The target is an NYN domain-containing protein from Mycobacteriales.

Target sequence: MPFTETLKDAKGRKAAKRRIVLVDIENVVGGLSAVRDHVSWAKVVIGECVPAQPGDQVVIGVGPTGLLDLACAWKSVRYVMRPGQNGADLALLEVLGENIADRFTEVVLVSGDGIFTHAIAALASRGVKTTVVAHASGLSRRLEFAAGEVRLLPEQPSPRSVAAVSNMDVA

Starting nanobody, numbered sequentially along the chain: QLQLVESGGGLVQAGGSMRLSCAASGSISNEIMGWHRQAPGKQRELVAAIFLGYTRYDDSVKGRFTISRDNTKNTVYLQMNSLKVEDTAVYYCARIALDYDGRDYWGQGTQVTVSS

All structures and outcomes here are computed predictions, not measurements.

Step 1 makes the swap R56K in the binder's CDR2. The starting design has no reliably modelled position on the target, so R56 has no assignable partners. The predicted direction for binding is downward. Lysine keeps the positive charge, but this variant cannot be placed reliably either, leaving the cause open. The starting design remains the baseline, the best design so far.

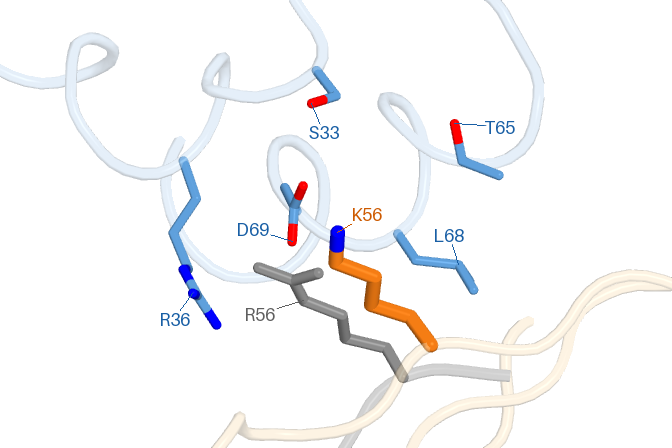
R56K near target S33, R36, T65, L68 and D69, with the old side chain gray, the new one orange and target residues blue. Throughout, dashed lines are the polar contacts of just the one model drawn; the text follows the consensus of the predictions, so the two can differ.

Step 2 tries D99V in CDR3, where the aspartate's partners are likewise unknown. The variant's engagement with the target is predicted to fade. Its placement stays uncertain, so no contact explains the result, and D99 is kept.

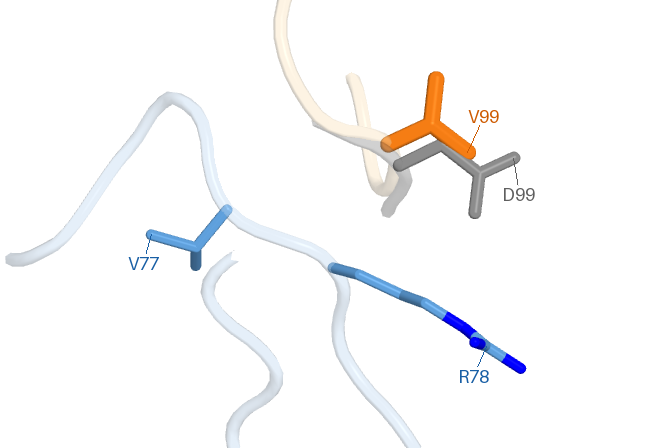
D99V beside target V77 and R78.

Step 3 combines A49W in CDR2 with Y100M and D104Y in CDR3, all at positions without defined contacts. This variant is expected to bind worse than the baseline. It does not settle convincingly on the target, and the effects of the swaps cannot be separated. All are dropped.

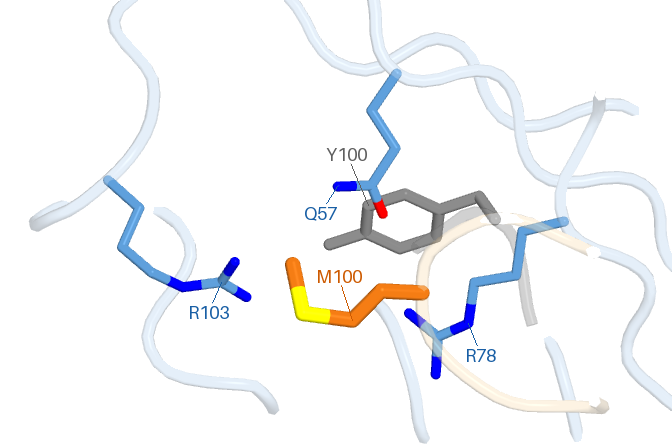
Y100M with target Q57, R78 and R103, the old binder laid onto the new pose.

Step 4 changes a residue in each CDR with I32Y, Y54I and D104H, again with no known partners for the old side chains. In the prediction, the mutant looks like a setback. The binding mode remains unresolved and offers no explanation, and the baseline stands.

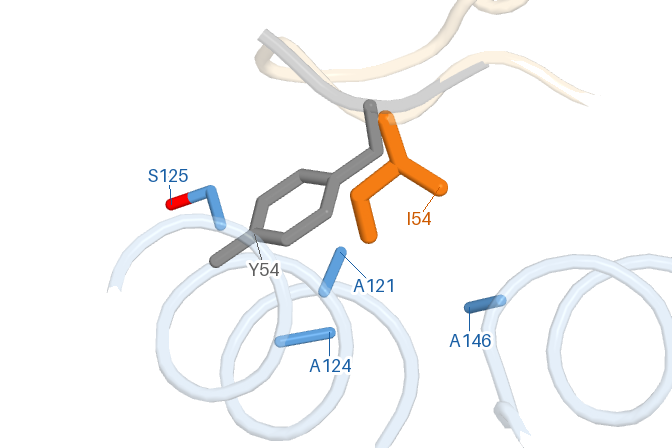
Y54I with target A121, A124, S125 and A146, the old binder laid onto the new pose.

Step 5 makes the swap I96W in CDR3, where the isoleucine has no assignable contacts. Predicted binding moves sharply upward. The binder now takes a defined position, with W96 resting against A71 and C72 on a target helix. Such small side chains probably leave room for a broad indole ring to lie against the helix and anchor the loop. This variant becomes the baseline.

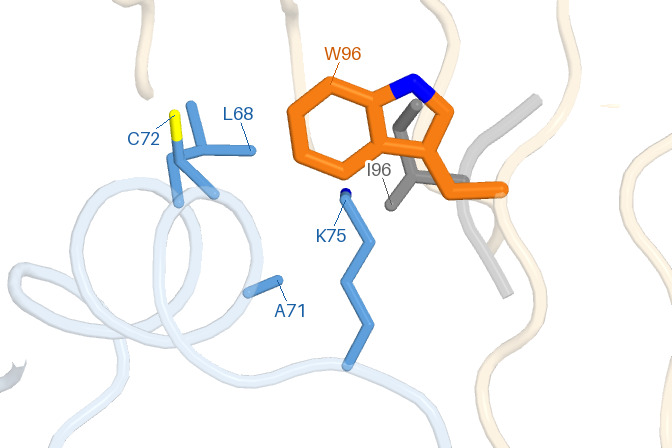
I96W among target L68, A71, C72 and K75.

Step 6 tests R56Q. In the baseline, binder R56 forms a salt bridge with target D69 and lies against L68 and C72, although it is also near the positive charge of target R36. Modelled engagement fades greatly. Q56 still touches L68 and hydrogen bonds to the backbone of D69, but the salt bridge and the C72 contact are gone. These seem to be worth more than any relief from charge repulsion, and R56 stays.

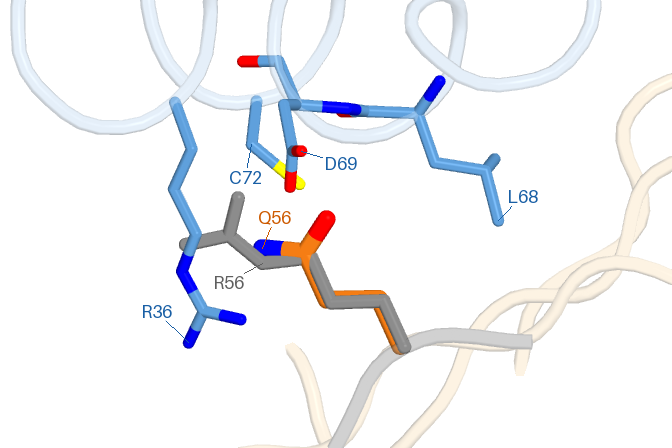
R56Q with target R36, L68, D69 and C72.

Step 7 replaces the same arginine, with its bridge to target D69, through R56H. The variant is predicted to bind worse. H56 keeps contact with target L68 and C72 and hydrogen bonds to D69, but a mostly neutral histidine is probably a poor substitute for a full charge. Since lysine also fell short, albeit in a binder of uncertain placement, arginine's reach and guanidinium group may matter as well. The baseline is unchanged.

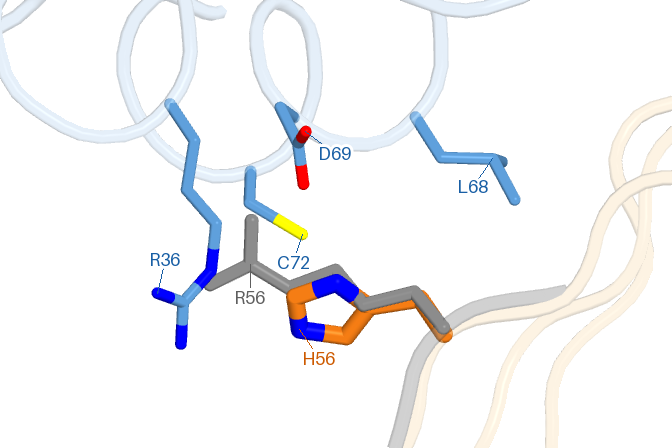
R56H with target R36, L68, D69 and C72.

Step 8 introduces L98P in CDR3, where the backbone of L98 hydrogen bonds to the backbone of Y79 in a target strand. As modelled, the mutant looks like a large step backward. The binder no longer has a dependable position on the target. Proline lacks an amide hydrogen and restricts the chain's shape, so it probably disrupts pairing with the strand. L98 is retained.

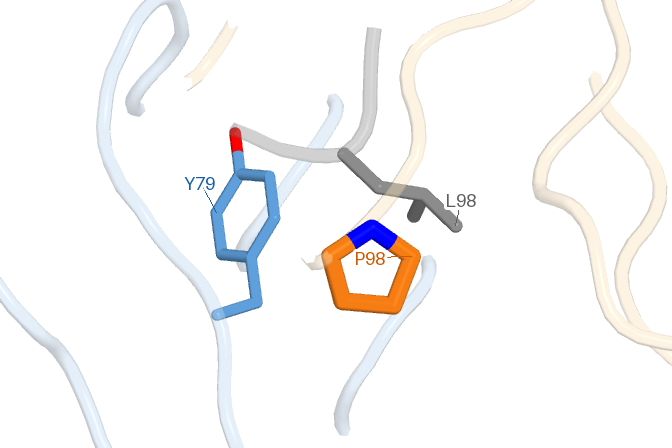
L98P beside target Y79.

Step 9 makes the swap Y54S in CDR2, where the tyrosine lies against target P64 and T65. The predicted direction for binding is steeply downward. S54 touches target L68 instead, and binder F51 loses its own contact with L68. Serine is probably too small to cover the patch under the ring, and the change appears to disturb neighboring packing. The swap is discarded.

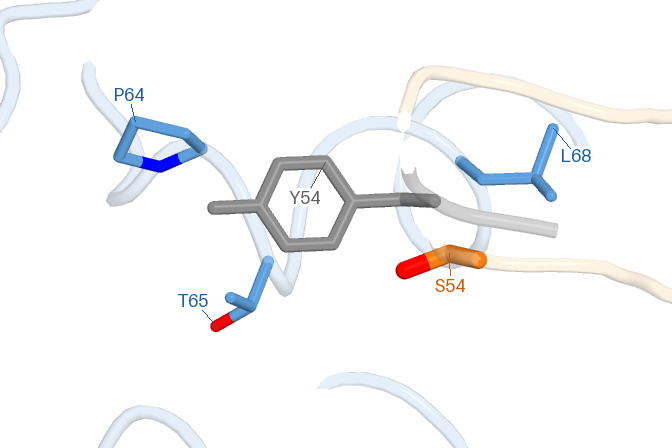
Y54S with target P64, T65 and L68.

Step 10 tries A49L in CDR2, where alanine only grazes target L68. Engagement is predicted to intensify. L49 now packs against L68, suggesting that the longer nonpolar side chain fills a gap. Tryptophan here was part of the poorer variant in step 3, but its companion swaps and different baseline prevent any conclusion about a size limit. A49L joins I96W in the baseline.

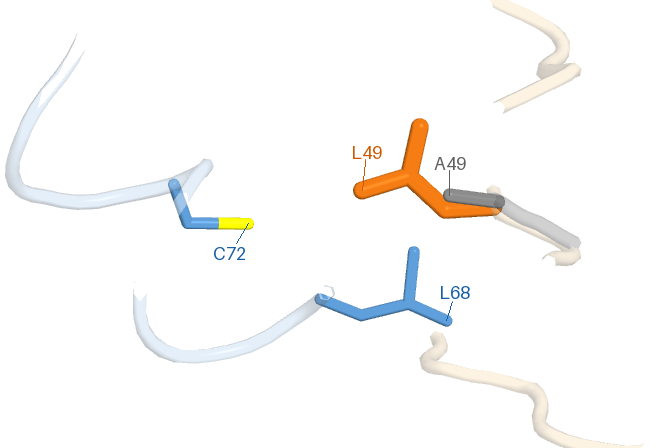
A49L near target L68 and C72.

Step 11 applies W96I, restoring isoleucine where tryptophan rests on target A71 and C72. This variant is expected to bind worse. I96 reaches the same residues, while contacts rearrange elsewhere. Binder L49 gains target C72 and binder L98 gains target L67, but binder R56 trades C72 for target R36, and binder Y100 loses its hydrogen bond to target Q57. The larger ring probably covers the helix more fully and supports the surrounding contacts. W96 stays.

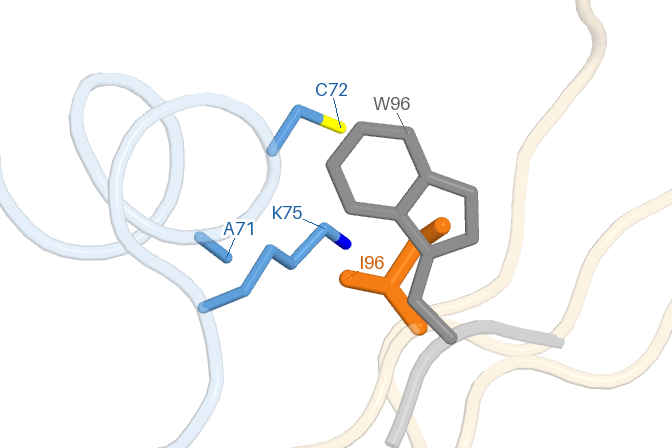
W96I with target A71, C72 and K75.

Step 12 combines L52Q and G53E in CDR2 with G102E in CDR3. None of the old residues touches the target consistently. In the prediction, the mutant looks like an improvement. Q52 just brushes target P64, and neither glutamate finds a steady partner, so the contacts do not explain the gain. Altered loop flexibility or overall charge could contribute, but no single swap can be credited. All three enter the baseline.

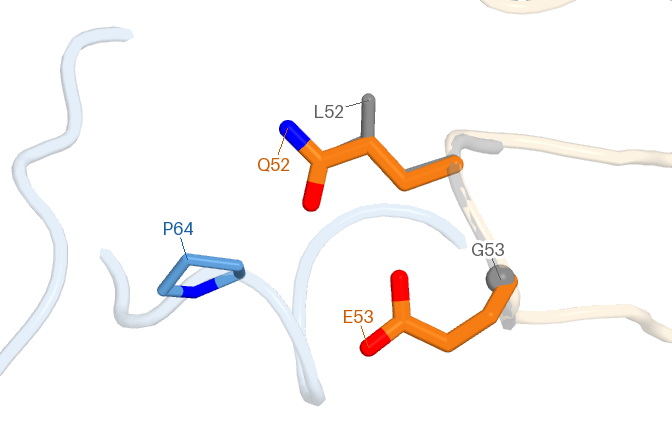
L52Q and G53E with target P64.

Step 13 tests F51L in CDR2, where phenylalanine sits against the hydrophobic target residues L67, L68 and M81. Predicted binding moves sharply downward. L51 touches the same residues, so the list of partners alone does not account for the loss. A flat, larger aromatic ring may fill this patch more closely than a branched side chain can. F51 is kept.

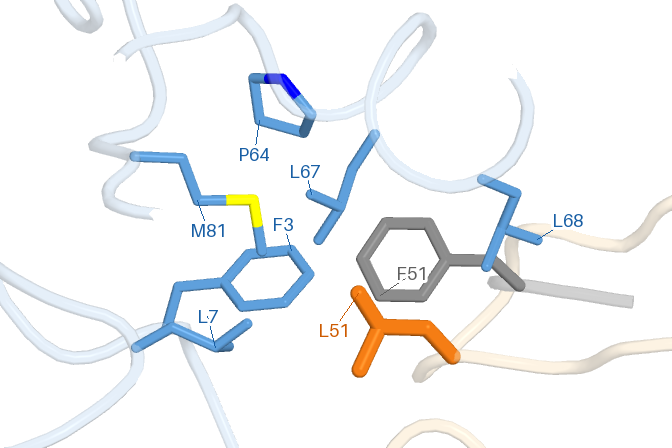
F51L among target F3, L7, P64, L67, L68 and M81.

Step 14 joins T55V in CDR2 to W96I and A97V in CDR3. In this baseline, W96 contacts target A71, C72 and K75, while T55 and A97 only skim target L68 and Y79, respectively. Modelled engagement fades greatly. The binder shifts on the target: I96 keeps A71 and C72 but not K75, V55 still skims L68, and V97 grazes K75.

Elsewhere, binder Y54 loses target T65, and binder L98 loses its backbone bond to target Y79. Binder R56 leaves target C72, meets R36 and bonds to the backbone of L68, while binder L49 picks up C72. Step 11 suggests that W96I contributes to the decline, but the share due to either valine is unknown. None of these swaps is carried forward.

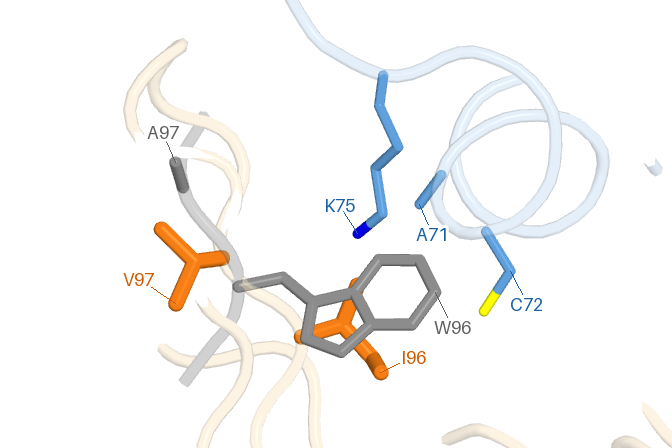
W96I and A97V with target A71, C72 and K75.

Step 15 rewrites a stretch of CDR3 with L98T, D99Q and Y100W. Binder L98 lies against target Y79 and pairs with its backbone, and D99 rests on target R78. Y100 contacts target Q57 and V77, with a hydrogen bond to the former and a backbone bond to the latter. The variant is predicted to bind about as well as the baseline. T98 and Q99 preserve their predecessors' contacts, whereas W100 keeps the packing but loses both hydrogen bonds. This stretch may tolerate different side chains while the pairing with Y79 survives, although opposing effects could also cancel. The baseline is retained.

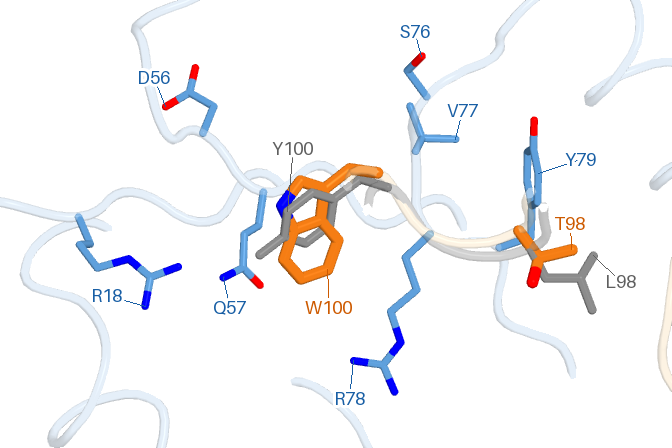
Y100W and L98T with target R18, D56, Q57, S76, V77, R78 and Y79.

The best design overall is the baseline from step 12, carrying A49L, L52Q, G53E, I96W and G102E. It has a confidently modelled interface and is predicted to bind far better than the start.

Final sequence: QLQLVESGGGLVQAGGSMRLSCAASGSISNEIMGWHRQAPGKQRELVALIFQEYTRYDDSVKGRFTISRDNTKNTVYLQMNSLKVEDTAVYYCARWALDYDERDYWGQGTQVTVSS

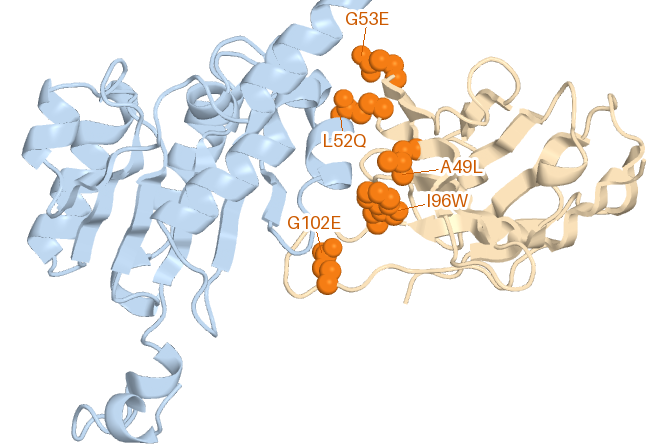
The whole final complex, with the target pale blue, the binder pale orange and side chains that differ from the start as orange spheres.

For this target, the predictions favor a binder that covers the helical surface from P64 to C72 with large side chains. They prefer tryptophan at binder position 96 against target A71, C72 and nearby K75, phenylalanine at 51 against L67, L68 and M81, and tyrosine at 54 against P64 and T65. Leucine at 49 adds packing on target L68, and arginine at 56 supplies a salt bridge to target D69. Binder I32 also lies against target L67 and L68, though it is never varied alone.

Along target V77 to Y79, the predictions favor a CDR3 backbone able to form hydrogen bonds, especially from binder position 98, with some apparent freedom in the side chains at 98 to 100. Binder Q52, E53 and E102 are favored only as a group. The changes to avoid, on these predictions, are proline at 98, smaller nonaromatic side chains at 51, 54 or 96, and lysine, glutamine or histidine in place of R56.